# Minibinder variants against aminoglycoside N(6')-acetyltransferase type 1

The target was aminoglycoside N(6')-acetyltransferase type 1.

Target sequence: MRIEQATDEHLEAWMRLRTELWPDSSFEHHRAELAQFRANANAVAFLAIDSAGHVVGFAEATLRHDYVNGCETSPVLFLEGIYVLSEHRREGAAGALCQAVADWGLAAGCTEFASDALIDNLASHAFHAALGFVETKRVVYFRKLL

Starting binder sequence: MEIDFDALKRRVEESRGSGISEAEVRAALGAIRAAEAVRMGGHSSRKEDDRQRALDNKDYLLRLARERGTLAFFLPLIEELER

A model of the two together, with the target as the first chain:
């Protein structure tokens, strides 16, 4: 299994995995977002590719220069999304993708690597903990209709 | 109505050394960039995340400005971003 920075070569496979991670967005919205993402010098994507040449996972990250909850520096390396096909989990792909992102952020001068998850998504919390992230803040929002 | 984000960024950059700290400059630039992302994102899968980040950055700037006594400088900026 190898990790490659994403290029046009695997665009369809990347987009397919992306729709599995974010299924509420249409295929056309994902296509548009990937075009913007690839044009962004402050963004990177990595693909996990198995020995047969199949894309089995991806990670997307950005350099954030704005305020990031739980962080103290700028820019912050921010993990926007990470996904590995279920049949390929336990093969170290998520860890390898995360390390490739970390290496990219280190080269850009980042010392903080951040992510977020919904407060009730316990699987995501465990996933982040397994990758070495430490929870920093929880945020709840309140609304009153008038 | 269109916000001139580049003009707002220049305004913040030019405030360096006028009683505005580097932390406040970074916070204000972050708030401007986050608001810009909301407007430029249109109808996208990231629209709600961008809105949350814009709210987080605004709240951080306001907290910092209150602590520093610089609200009078930053409130007009926030009002322009919320148009």
């Amino acid at each position: 299994m190898r990790i490659e920075q994403a290029t046009d070569e695997h665009l369809e496979a990347w987009m397919r995995l992306r729709t599995e991670l974010w299924p509420d967005s249409s295929f056309e919205h994902h296509r548009a977002e990937l075009a913007q993402f690839r044009a962004n010098a402050n963004a990177v994507a990595f693909l996990a590719i198995d020995s047969a040449g199949h894309v089995v996972g991806f990670a997307e990250a950005t350099l954030r220069h704005d305020y990031v909850n739980g962080c103290e520096t700028s820019p912050v390396l921010f993990l926007e999304g990470i996904y590995v096909l279920s049949e390929h989990r336990r093969e170290g792909a998520a860890g390898a993708l995360c390390q490739a992102v970390a290496d990219w952020g280190l080269a850009a001068g980042c010392t903080e690597f951040a992510s977020d998850a919904l407060i009730d998504n316990l699987a995501s919390h465990a996933f982040h903990a397994a990758l070495g992230f430490v929870e920093t803040k929880r945020v709840v929002y309140f609304r009153k209709l008038l | 109505m269109e916000i001139d984000f580049d003009a707002l960024k220049r305004r913040v950059e030019e405030s360096r050394g006028s009683g505005i700290s580097e932390a406040e400059v970074r916070a204000a630039l972050g708030a401007i960039r986050a608001a810009e992302a909301v407007r430029m994102g249109g109808h996208s899968s990231r629209k709600e995340d961008d809105r949350q980040r814009a709210l987080d950055n605004k709240d951080y700037l306001l907290r910092l400005a209150r602590e520093r006594g610089t609200l009078a400088f930053f409130l007009p900026l926030i009002e322009e971003l919320e148009r």

Every structure and binding outcome described here was computationally predicted rather than measured.

## Asn57→Tyr

Asn57, in binder helix 3, lay against target Asp66 and Tyr67, hydrogen-bonding to the former and to the backbone of the latter. The Asn57→Tyr candidate was expected to bind far more weakly than the starting sequence, which remained the working design. It could not be placed reliably, probably because the bulky ring could not reproduce the compact amide's bonds.

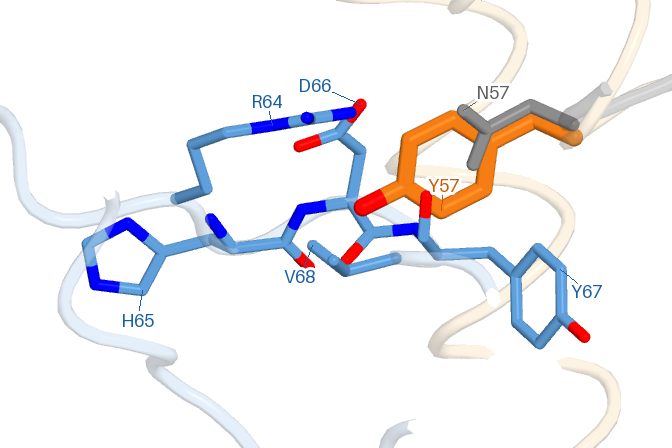
Asn57→Tyr overlaid on the earlier pose, with the old side chain gray, the new one orange and target residues Arg64 to Val68 blue. These views use one predicted model apiece and draw its polar contacts as dashes; the text counts only contacts that most of the models share.

## Asp49→Gln

Binder Asp49, in helix 3, had no consistent target partner. With Asp49→Gln, the predicted complex seemed about as tightly bound, and the change was not kept. Gln49 only grazed target Asp116, apparently too lightly to matter.

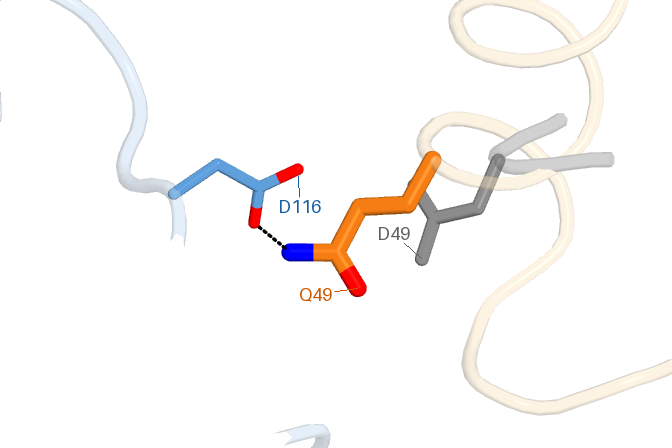
Asp49→Gln beside target Asp116.

## Arg26→Asn

Arg26, in binder helix 2, made no lasting contact with the target. Modelled in the complex, the Arg26→Asn candidate was seemingly a stronger binder and became the working design. Asn26 rested against target His65, while binder Gln52 gained a hydrogen bond to target Tyr141 and binder Asp56 met target Tyr67. A shorter, neutral side chain may have allowed closer seating against the His65 loop.

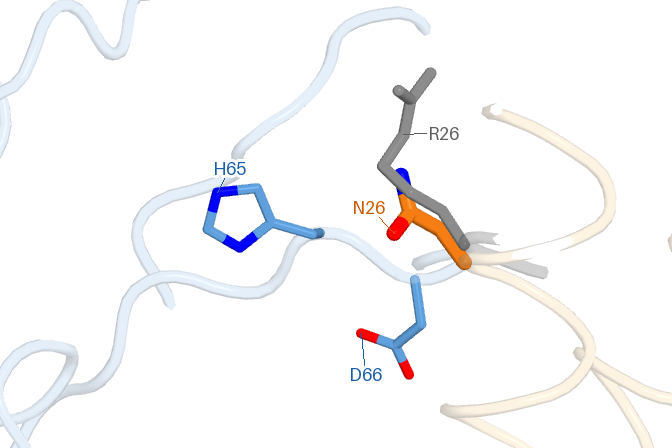
Arg26→Asn near target His65 and Asp66, with the old binder overlaid on the new pose.

## Gly41→Ser

Gly41, in a binder loop, brushed target His29. The Gly41→Ser candidate was expected to bind more weakly than the working design and was dropped. Ser41 found no stable partner, and binder Asn26 and Asp56 lost their packing against target His65 and Tyr67, although Asp56 gained a hydrogen bond to target Tyr141. The loop may need glycine's flexibility.

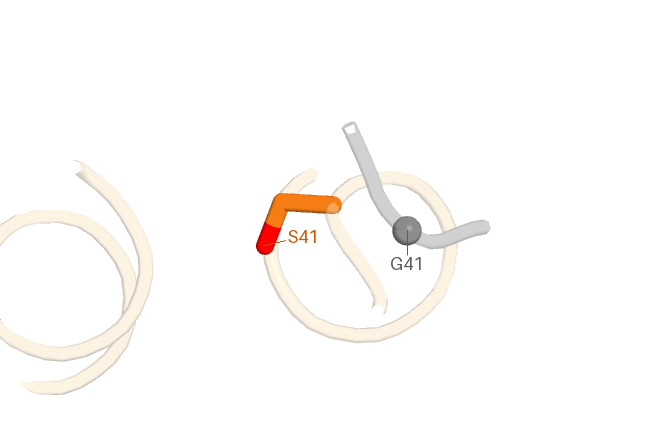
Gly41→Ser, with the old binder overlaid on the new pose and no target residue near enough to draw.

## Ser44→Asn/Arg46→Gly

In binder helix 3, Ser44 skimmed target Asp24 and Ser25, while Arg46 lay against target Trp22 and formed a salt bridge with Glu80. With both changes, the predicted complex seemed much more loosely bound, and neither was kept. No dependable pose emerged. Losing arginine's charge and packing was a plausible cause, but neither change was tested alone.

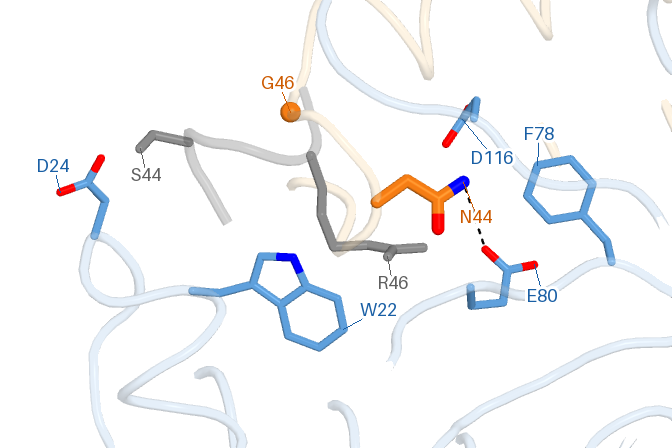
Ser44→Asn/Arg46→Gly with target Trp22, Asp24, Phe78, Glu80 and Asp116.

## His43→Asp/Asn57→Tyr

Binder loop residue His43 lightly touched target Ser25, and binder Asn57 bonded to target Asp66 and Tyr67. The modelled double variant appeared to be a far weaker binder and was set aside. Its placement was uncertain, as with Asn57→Tyr alone, so the tyrosine may have sufficed to explain the result.

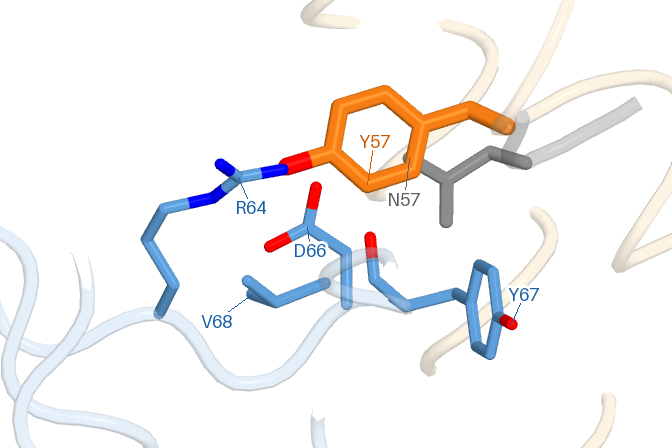
Asn57→Tyr overlaid on the earlier pose, with target Arg64, Asp66, Tyr67 and Val68.

## Ser44→Gly/Tyr60→Trp

In binder helix 3, Ser44 grazed target Asp24 and Ser25, and Tyr60 leaned on target Tyr67. This candidate was expected to bind much more weakly than the working design and was discarded. No clear binding arrangement was found. Glycine may have loosened the helix, or the larger ring may have fitted poorly; the effects could not be separated.

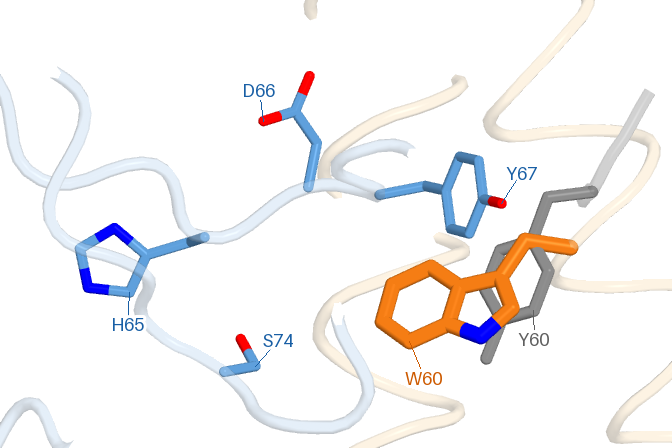
Tyr60→Trp with target His65, Asp66, Tyr67 and Ser74.

## Asp56→Ser

Asp56, in binder helix 3, sat against target Tyr67 and Asn69 and hydrogen-bonded to the latter. With Asp56→Ser, the computed complex seemed far more loosely bound, so aspartate stayed. The candidate had no well-defined position. Serine, shorter and uncharged, probably engaged this target loop less effectively.

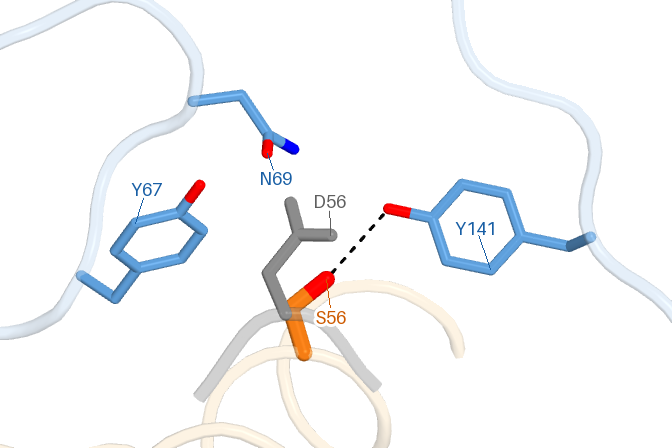
Asp56→Ser with target Tyr67, Asn69 and Tyr141.

## Arg53→Asp

Arg53, in binder helix 3, formed a salt bridge with target Glu80 and lay against target Arg64 despite their like charges. The modelled Arg53→Asp candidate was seemingly a much weaker binder and was rejected. It could not be positioned with confidence. Reversing the charge likely replaced attraction to Glu80 with repulsion and sacrificed the long side chain's packing.

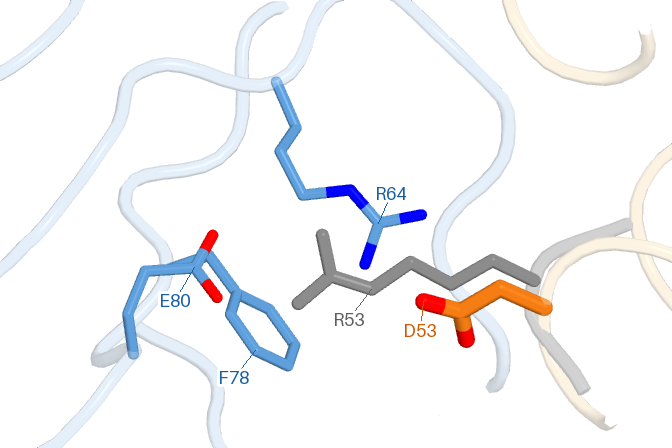
Arg53→Asp overlaid on the earlier pose, with target Arg64, Phe78 and Glu80.

## Asp49→Gln in the Asn26 background

In the working design, binder Asp49 now lay near the similarly charged target Asp116. Here the Asp49→Gln candidate was expected to bind more tightly, and it was carried forward. Gln49 packed against Asp116 and hydrogen-bonded to its side chain and backbone, plausibly turning repulsion into attraction. The same change had made little difference earlier, suggesting that Arg26→Asn had brought this position within reach.

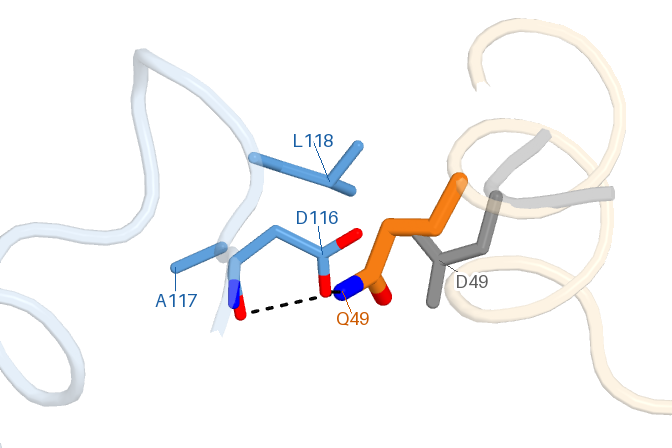
Asp49→Gln with target Asp116, Ala117 and Leu118.

## Glu48→Ile/Asn57→Lys

In binder helix 3, Glu48 rested on target Leu118, and Asn57 bonded to target Asp66 and Tyr67. With both replaced, the predicted complex seemed far looser, and the pair was dropped. No trustworthy pose was obtained. Lysine might have complemented Asp66 in charge but perhaps could not match the amide's geometry, though isoleucine may also have contributed.

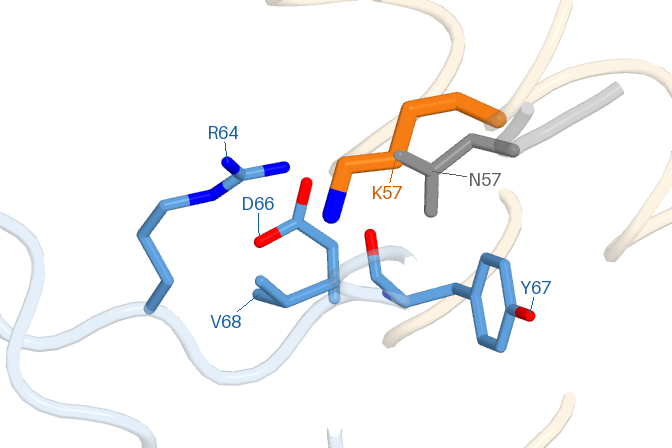
Asn57→Lys overlaid on the earlier pose, with target Arg64, Asp66, Tyr67 and Val68.

## Ala23→Glu/Ser45→Ala

Binder Ala23, in helix 2, had no regular target contact, while Ser45, in helix 3, just reached target Leu118. The modelled candidate appeared to be a weaker binder and was not retained. Glu23 remained unengaged, Ala45 packed against Leu118, and binder His43 settled against target Asp24. These added contacts did not explain the decline.

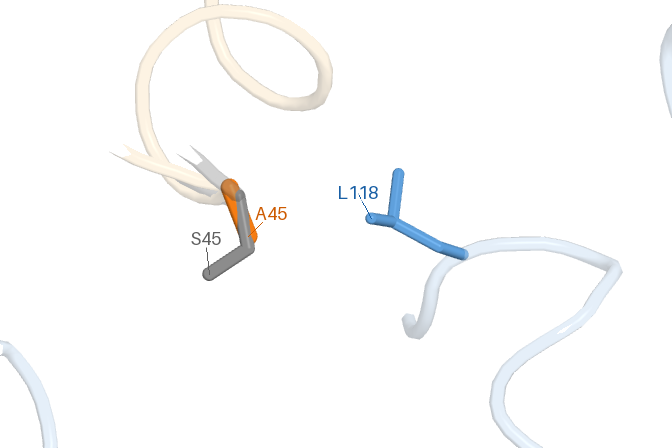
Ser45→Ala beside target Leu118.

## Asn57→His

Binder Asn57 still hydrogen-bonded to target Asp66 and the Tyr67 backbone. The Asn57→His candidate was expected to bind far more weakly than the working design, so asparagine stayed. As with every other replacement here, no reliable pose resulted, suggesting that even a polar ring was too large or the wrong shape.

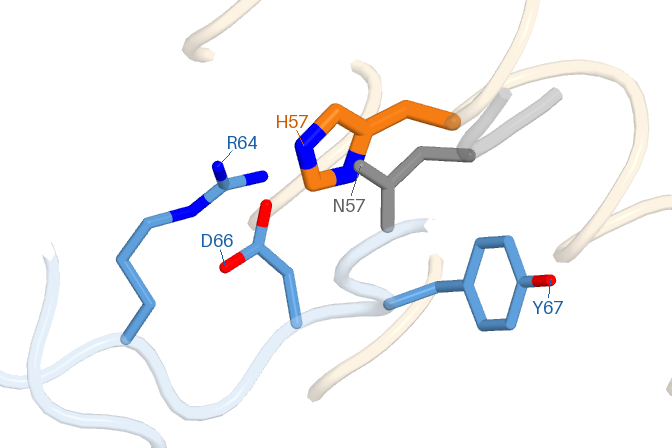
Asn57→His overlaid on the earlier pose, with target Arg64, Asp66 and Tyr67.

## Ser44→Thr

Binder Ser44 made only glancing contact with target Asp24. With Ser44→Thr, the computed complex seemed about as tightly bound, and the working design was unchanged. Thr44 had no persistent partner, and binder Arg46 moved its salt bridge from target Glu80 to Glu33, approaching target Arg18. One salt bridge may have compensated for the other.

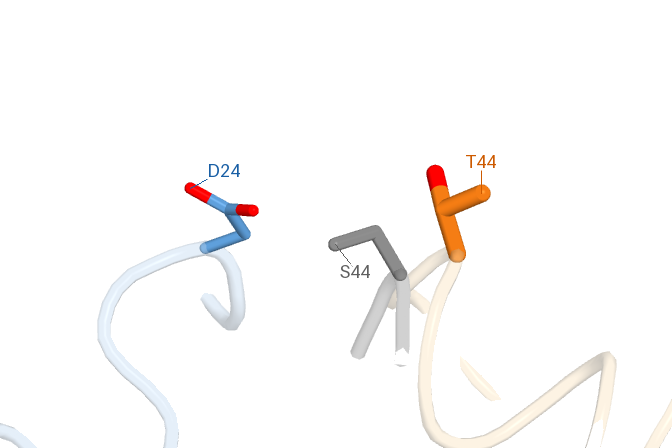
Ser44→Thr beside target Asp24.

## Asp56→Ser in the Asn26/Gln49 background

Binder Asp56 still contacted target Tyr67 and Asn69. Modelled in this background, the Asp56→Ser candidate was seemingly a weaker binder and was dropped, though the penalty was smaller than before. Ser56 kept the Tyr67 packing and the Asn69 hydrogen bond, but binder Gln52 lost its packing against target Val139 and its bond to Tyr141. Binder Gln49 may have helped preserve a pose that serine supported less well.

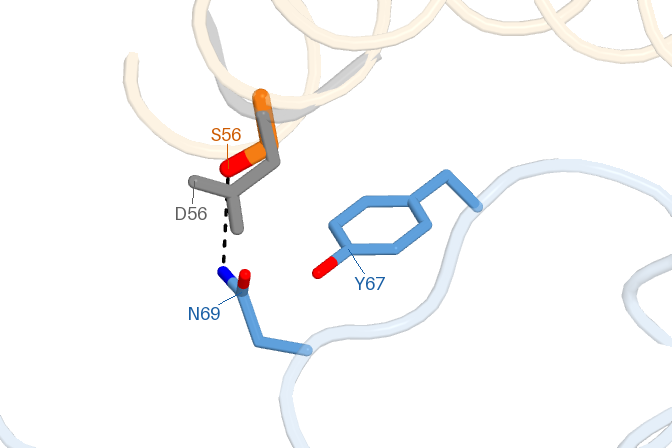
Asp56→Ser with target Tyr67 and Asn69.

## His43→Asp/Asp50→Tyr

Binder loop residue His43 brushed target Asp24 and Ser25, while Asp50, in binder helix 3, had no consistent partner. This candidate was expected to bind more tightly and became the working design. Asp43 packed against target Trp22 and Asp24, hydrogen-bonded to the Asp24 backbone, and bonded through its own backbone to Ser25. Tyr50 only grazed target Glu80, and binder Arg46 again switched from Glu80 to target Glu33. The new loop bonds may have outweighed repulsion between Asp43 and Asp24, but neither change could be credited alone.

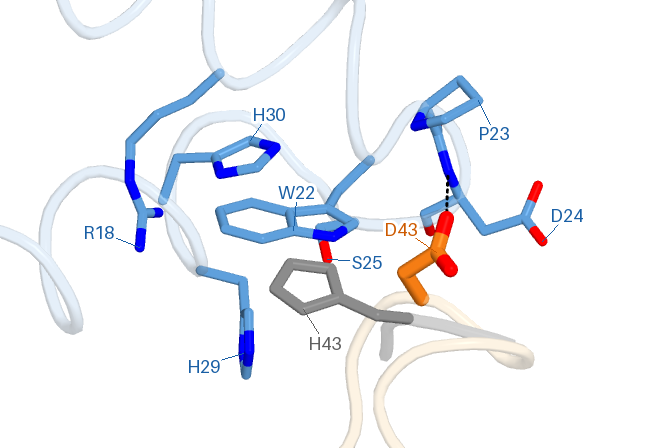
His43→Asp with nearby target residues, including Trp22, Pro23, Asp24 and Ser25.

## The resulting design and what the predictions favored

The best design carried Arg26→Asn/His43→Asp/Asp49→Gln/Asp50→Tyr. Its interface was modelled with confidence, and it was predicted to bind far better than the starting sequence.

Final binder sequence: MEIDFDALKRRVEESRGSGISEAEVNAALGAIRAAEAVRMGGDSSRKEQYRQRALDNKDYLLRLARERGTLAFFLPLIEELER

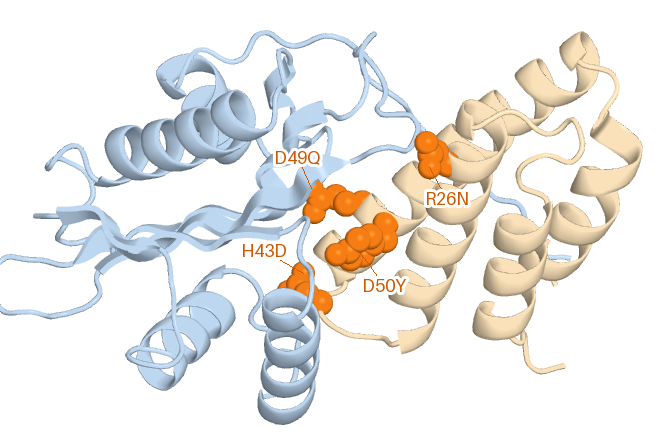
The whole final complex, with the target pale blue, the binder pale orange and side chains differing from the start as orange spheres.

The predictions favored a largely polar interface carried by binder helix 3. Against the target loop from Asp66 to Asn69, they preferred a compact amide at binder position 57 and a carboxylate at 56. They also favored arginine at 53 opposite target Glu80 and, once the small, neutral Asn26 lay against target His65, glutamine at 49 opposite target Asp116.

Support for binder Arg46, Tyr60 and the Asp43/Tyr50 pair came only from combined changes. Binder Gln52 and Leu55 covered target Tyr141 but were never varied. The predictions argued against larger side chains at binder position 57, an acid at 53, and serine at 56 or in place of the loop glycine at 41.